# Minibinder variants against a VapC9 PIN-like protein

The starting design was a 69-residue helical minibinder, modelled with its second and third helices against a VapC9 PIN-like domain-containing protein from Nanoarchaeota. All structures and outcomes here were computed, and none was confirmed by experiment.

Target sequence: MQYKILIDSNVFFIPFYYNYDIIEELKLFLNRKDINYVGLYTLRKNIIEIEDKLKSTRSEKSKKLYKLVLDYINKNNINIIETNKNNEKTDRLIVNISLSGDFIVCTQDKNLRYILRKLKVPVIFYSNKELHIIYGN

Starting binder: GDEEFYEALKEEFSPDFLESFARLFRIIAELVRQAKAGDGDAKRFLKSFAKTFLTEEELKTFRRVLRRA

A model of the two together, with the target as the first chain:
Amino acid sequence: MQYKILIDSNVFFIPFYYNYDIIEELKLFLNRKDINYVGLYTLRKNIIEIEDKLKSTRSEKSKKLYKLVLDYINKNNINIIETNKNNEKTDRLIVNISLSGDFIVCTQDKNLRYILRKLKVPVIFYSNKELHIIYGN
Amino acid sequence: GDEEFYEALKEEFSPDFLESFARLFRIIAELVRQAKAGDGDAKRFLKSFAKTFLTEEELKTFRRVLRRA
């Protein structure tokens, strides 16, 4: 069984908040757990939201951060999932996509994690300087 | 039961919302039933679901549907 790893936008900030190369560590983690995966994915809407924040922020510190995050996503060859659903909440898109196939979701959002756990979608998250996976129950 | 809950949803929500909800329908209906019977874990899940999945307007509508069913 091969998974697609769907990465929520808040995960891409981890290298800059915690000095932790989350994408490299995620690949190592998946290999250690013998989890077969076809690729790392994120939503176009996640990218658009970061780009919109970059355009609207007045803070030079935040501008730097958003630029670094976008560069990080590009540098790590993250596959982009395109959607046509305007104005739908990003978390709703994540849930619906994750139920449409064999997905593992990577997110820092505790509420999204709780929902995905109840839906039996495996979730990877960063806590206490390391990665964790919950398969649901 | 579940059909009454679904019919109430159809009266209050758009077809686009119902399509998005379809994959979750049976899970949510069961949790609503459990929450109405006093299950604390079901109540906590429905709060988290509403916060994460629903817009503010959809939440108001969802609460109305819950009171009817």

Residues numbered 85 and above in this text belong to the target, and the rest to the binder. On binder helix 2, F17 lay against R92, S20 hydrogen-bonded to E88, and R23, L24 and I27 covered the target leucines L99 and L119. On helix 3, F45 met Y114, I115 and K118, S48 touched Y114, T52 sat against D91 and I115, and F53 rested on R92 and V95. Backbone hydrogen bonds tied residues 51 to 54 to K89 and R92, and E58 on helix 4 formed a salt bridge with R92.

## R23E/F45Q

Predicted binding was essentially unchanged by R23E/F45Q, and the starting design was kept. E23 gave up the arginine's contact with L99 and only grazed L119, while Q45 retained just a light touch on Y114. L24 and S48 also lost contacts, but F21 reached N96 and I27 reached K118, which may have offset the losses.

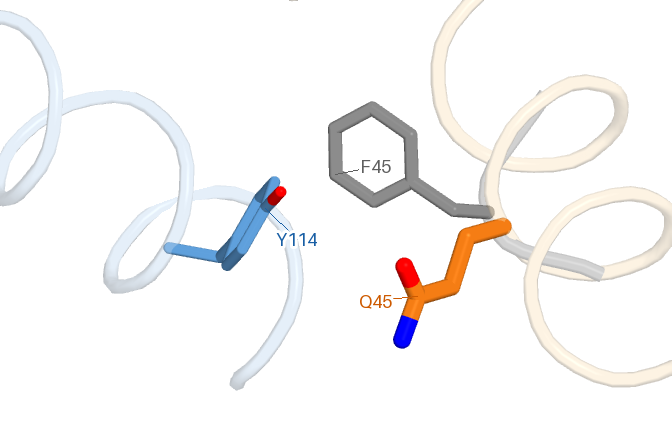
F45Q near target Y114, with the old binder laid onto the new pose, the old side chain in gray, the new one in orange and the target's residues in blue. Here and below, any dashes link polar atoms that lie close in one sampled model; the text follows the consensus of the predictions, so the two can differ.

## D41A/F53W

The D41A/F53W candidate ranked worse. On helix 3, D41 had only brushed Y114, whereas F53 had been seated against R92 and V95. The variant could not be placed reliably on the target. Tryptophan may be too bulky for the phenylalanine's site, although its effect was not separated from that of D41A.

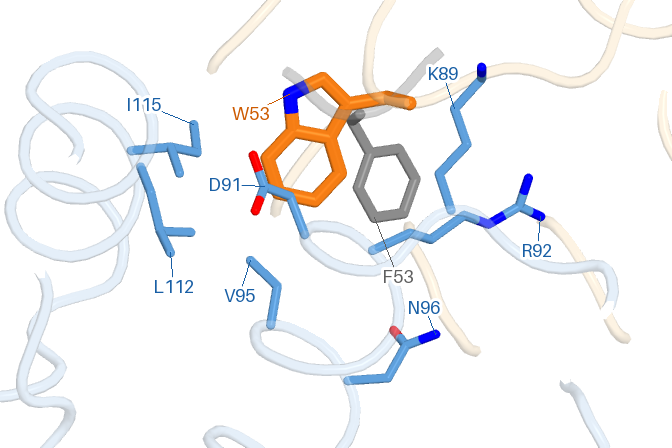
F53W among target K89, D91, R92, V95, N96, L112 and I115.

## R23P

R23P was predicted to boost binding and became the best design so far. Proline kept this helix 2 position in contact with L99, and elsewhere S48 lost its contact with Y114. A compact, nonpolar ring may suit the target leucine better than a long, charged arginine, though no added contact accounts for the gain.

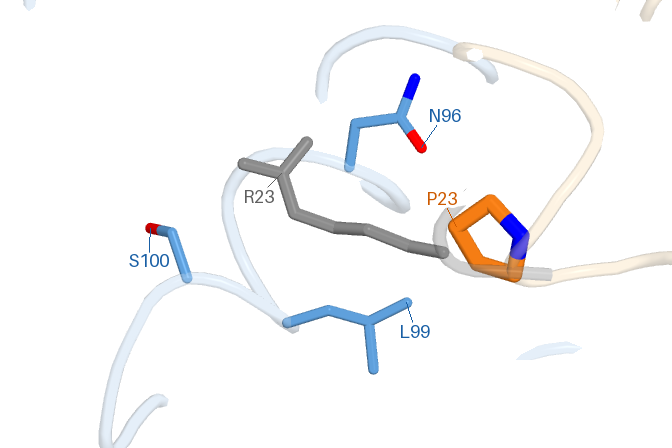
R23P beside target N96, L99 and S100.

## L54A

Added to the R23P design, L54A was disfavored by the calculation. The leucine, in the loop after helix 3, had only skimmed K89 and R92, and alanine still skimmed K89. So small a change at the interface explains little, and the leucine may instead help support the binder's own loop.

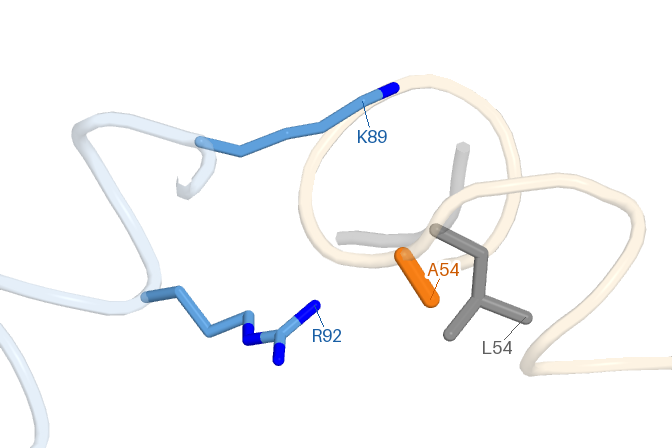
L54A next to target K89 and R92.

## L54W

L54W reduced predicted binding. Where leucine had lightly touched K89 and R92, tryptophan left the binder without a dependable placement. With both a smaller and a larger replacement faring worse, this loop position appears to suit a side chain of about leucine's size and shape.

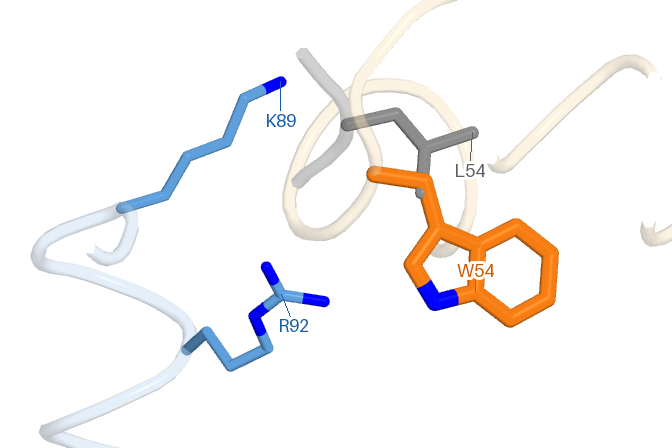
L54W next to target K89 and R92.

## I27W/F45S

I27W/F45S ranked about level with the best design so far and was not carried forward. On helix 2, position 27 shifted from K118 and L119 to I115 and K118. S45 lost the phenylalanine's contact with I115 but stayed against Y114 and hydrogen-bonded to it. The tryptophan may have made up for the smaller serine by covering I115.

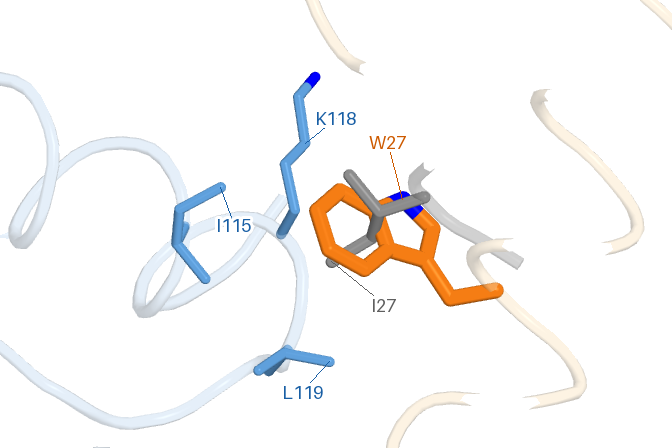
I27W with target I115, K118 and L119.

## L24D

L24D was predicted to diminish binding sharply. L24 on helix 2 had rested against I115, and the aspartate variant had no trustworthy bound arrangement. The likely cause is the cost of stripping water from a charged carboxylate to place it against a hydrophobic surface.

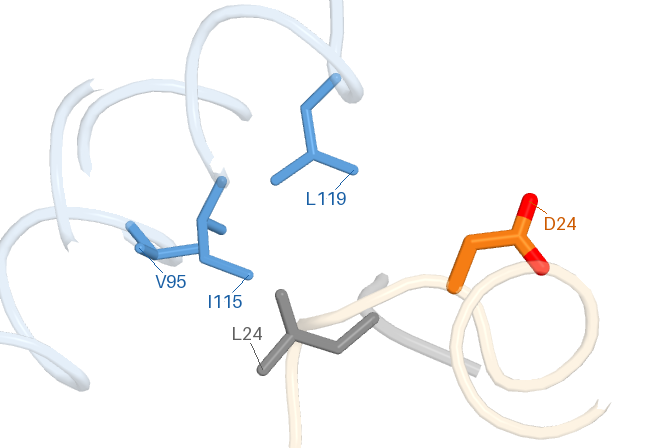
L24D laid onto the earlier design's pose, with target V95, I115 and L119.

## S20L/P23F

The calculation strongly disfavored S20L/P23F. Before these helix 2 mutations, S20 lay against R92 and P23 against L99, and afterwards the binder's position was uncertain. Two larger side chains about a turn apart may have crowded the target, but either mutation could have been responsible.

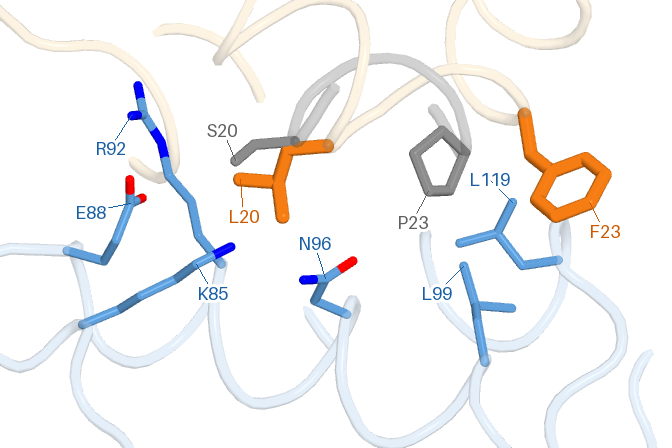
S20L/P23F with target K85, E88, R92, N96, L99 and L119.

## F45Q/K47E

Predicted binding was greatly improved by F45Q/K47E, and both mutations joined R23P in the best design so far. F45 had covered Y114 and I115, yet Q45 made no lasting target contact, and position 47 made none before or after. Instead F49, a turn further along helix 3, settled against N111, Y114 and I115.

Removing one aromatic ring may have let the other take its place. However, F45Q had brought no gain alongside R23E, so the residue at position 23 or the charge reversal at 47 may also have mattered.

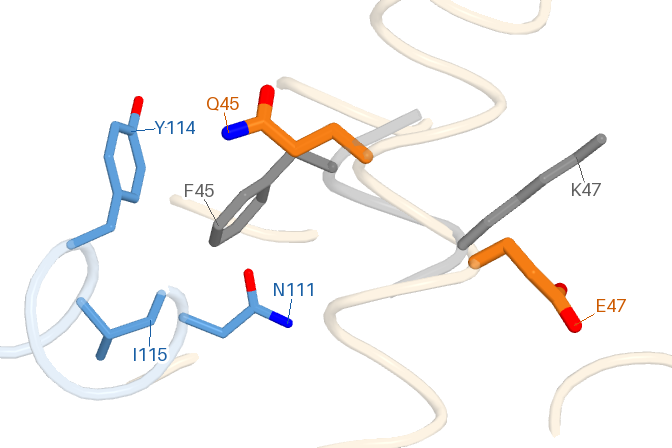
F45Q/K47E with target N111, Y114 and I115.

## L24F/F49N

L24F/F49N ranked far worse. Both positions kept contact with I115, but 24 lost R92, and 49 lost N111 and Y114. Hydrogen bonds from S20 to R92 and N96 also disappeared, as did the backbone bond between S48 and N111, despite gains at F21, Q45 and T52. A bulkier residue at 24, a polar one at 49, or both may have unsettled the fit.

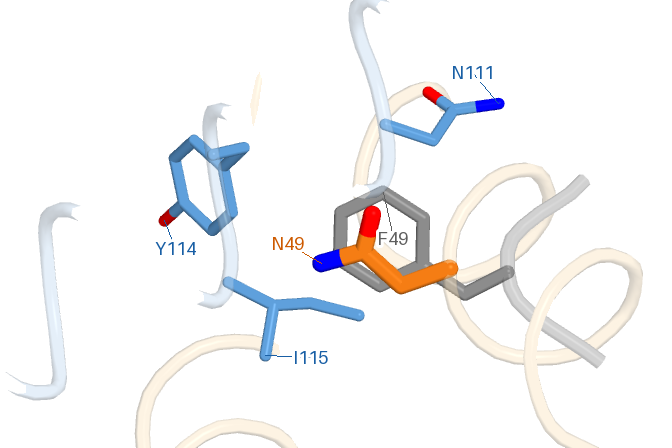
F49N facing target N111, Y114 and I115.

## F49I/T52N

F49I/T52N left predicted binding about the same, so neither mutation was kept. Isoleucine preserved the contacts with N111, Y114 and I115, suggesting that an aromatic ring was not essential there. N52 kept the threonine's hydrogen bond to N111 and added bonds to D91 and D109. Such bonds replace ones to water, which may be why they brought no net advantage.

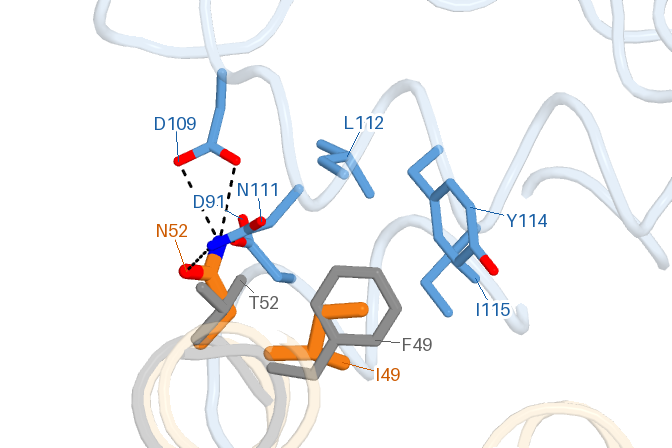
F49I/T52N with target D91, D109, N111, L112, Y114 and I115.

## P23L/F49I

With P23L/F49I, predicted binding was greatly reduced. Position 23 moved from L99 to L119, I49 did not reach I115, S20 lost its hydrogen bonds to R92 and N96, and L24 left R92. Since F49I had been tolerated alongside T52N, a shift of helix 2 caused by P23L is a plausible explanation, though that mutation was not tested alone.

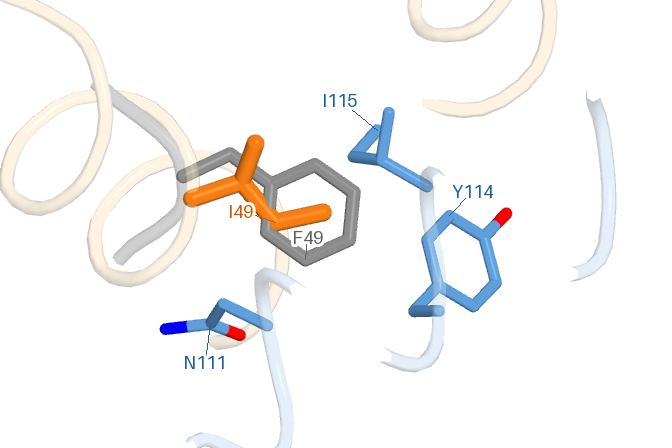
F49I facing target N111, Y114 and I115.

## I27L/F49R

The I27L/F49R candidate was heavily disfavored. I27 had contacted I115 and K118, and F49 had covered N111, Y114 and I115, but no reliable complex emerged for the variant. Putting a charged arginine on that largely nonpolar patch is the more drastic change, although the altered branching at 27 may have contributed.

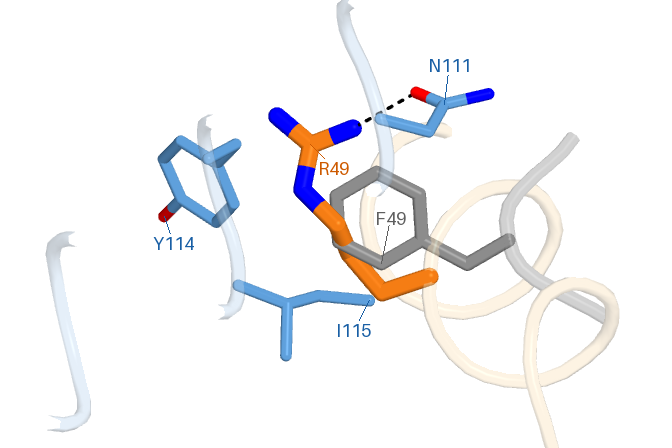
F49R with target N111, Y114 and I115.

## R26P/F49L

R26P/F49L ranked better, and both mutations entered the best design so far. Position 26 on helix 2 had no persistent target contact as either arginine or proline. L49 held on to N111, Y114 and I115, while Q45 gained contact with Y114 and F53 with V95. The smaller leucine may have let helix 3 sit closer, but the proline could also have acted through the binder's shape or the loss of a positive charge.

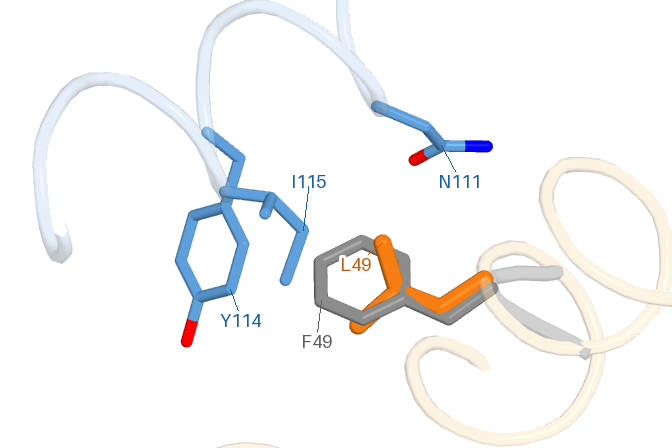
F49L facing target N111, Y114 and I115.

## I27W/T55V

I27W/T55V was predicted to diminish binding by a wide margin. Tryptophan traded L119 for Y114 while staying on I115 and K118, and loop residue 55 touched K89 as before. The backbone hydrogen bonds of S20 with N96 and S48 with N111 were lost, along with the contact between L49 and N111. I27W had been tolerated with F45S in an earlier design, so any penalty for its bulk probably depends on its neighbors, and T55V may share the responsibility.

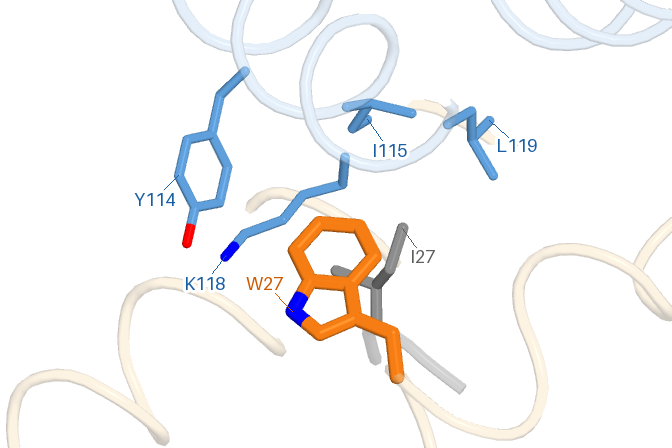
I27W with target Y114, I115, K118 and L119.

## S20N/S48L

S20N/S48L ranked far worse than the best design so far. N20 kept the backbone hydrogen bond with N96 but bonded to K85 in place of R92. L48 lost both the side-chain and backbone bonds that serine had made with N111, and F53 also lost touch with that residue. Small polar side chains seem to suit these sites, though the two effects were not separated.

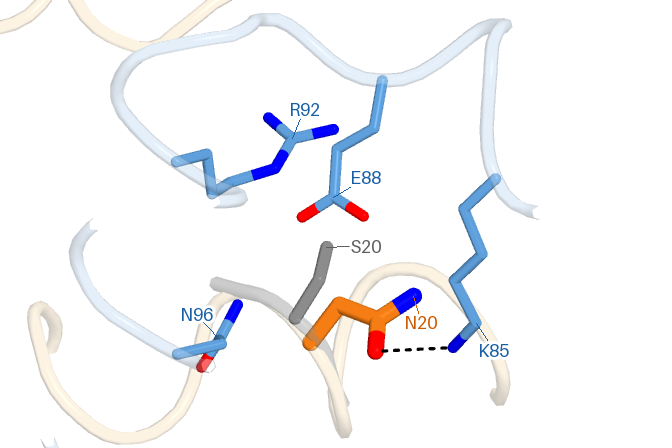
S20N among target K85, E88, R92 and N96.

## F21L

The calculation disfavored F21L. Both phenylalanine and leucine made only glancing contact with R92 from helix 2, and Q45 even gained a hydrogen bond to N111. The contacts do not explain this result.

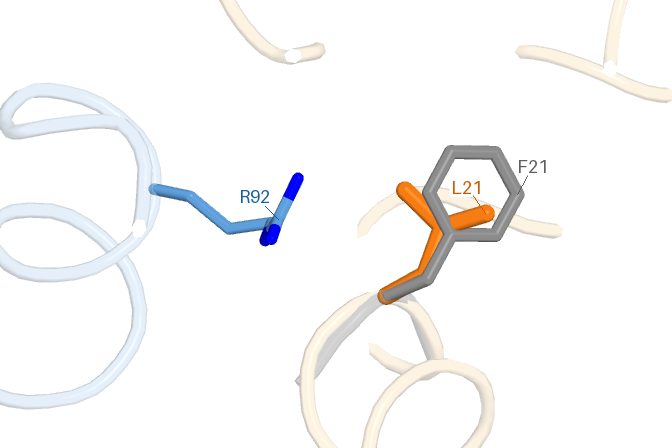
F21L near target R92.

## R23P/R26P/F45Q/K47E/F49L

The best design overall carried R23P/R26P/F45Q/K47E/F49L. It ranked far better than the start, and its interface was predicted with confidence.

Final binder: GDEEFYEALKEEFSPDFLESFAPLFPIIAELVRQAKAGDGDAKRQLESLAKTFLTEEELKTFRRVLRRA

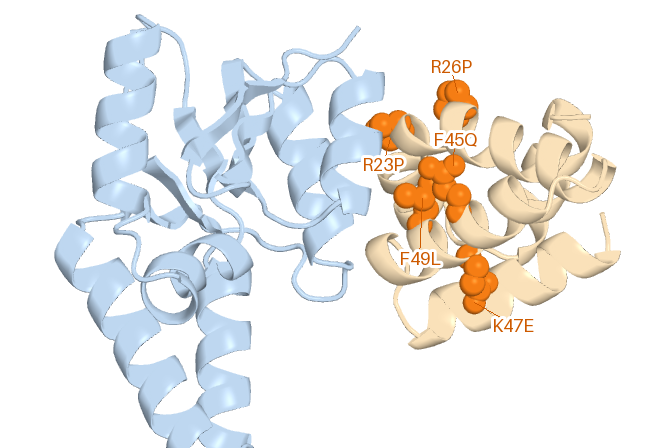
The whole final complex, with the target in pale blue, the binder in pale orange and the side chains that differ from the start as orange spheres.

Against this target, the predictions favor a hydrophobic center built around I115. Binder L24, I27, L49 and F53 all met that residue, with I27 extending to K118 and L119, L49 to N111 and Y114, and F53 to D91, R92, V95, N111 and L112. Position 49 accommodated phenylalanine, leucine and, in one pairing, isoleucine. Beside this center, the preferred design had a compact proline at 23 against L99 and a glutamine at 45 against Y114.

Around the center, the predictions favor small hydrogen-bonding residues, with S20 facing R92 and N96, and S48 and T52 facing N111, where asparagine was also tolerated at 52. F17 and the E58 salt bridge engaged R92 in both the starting and final designs, but neither was varied. F21 and L54 were better retained despite their marginal contacts.

The calculation argues most directly against an acidic residue at 24. Less certainly, because the mutations came in pairs, it also disfavors polar or charged residues at 49 and bulkier replacements for S20, P23, S48 and F53.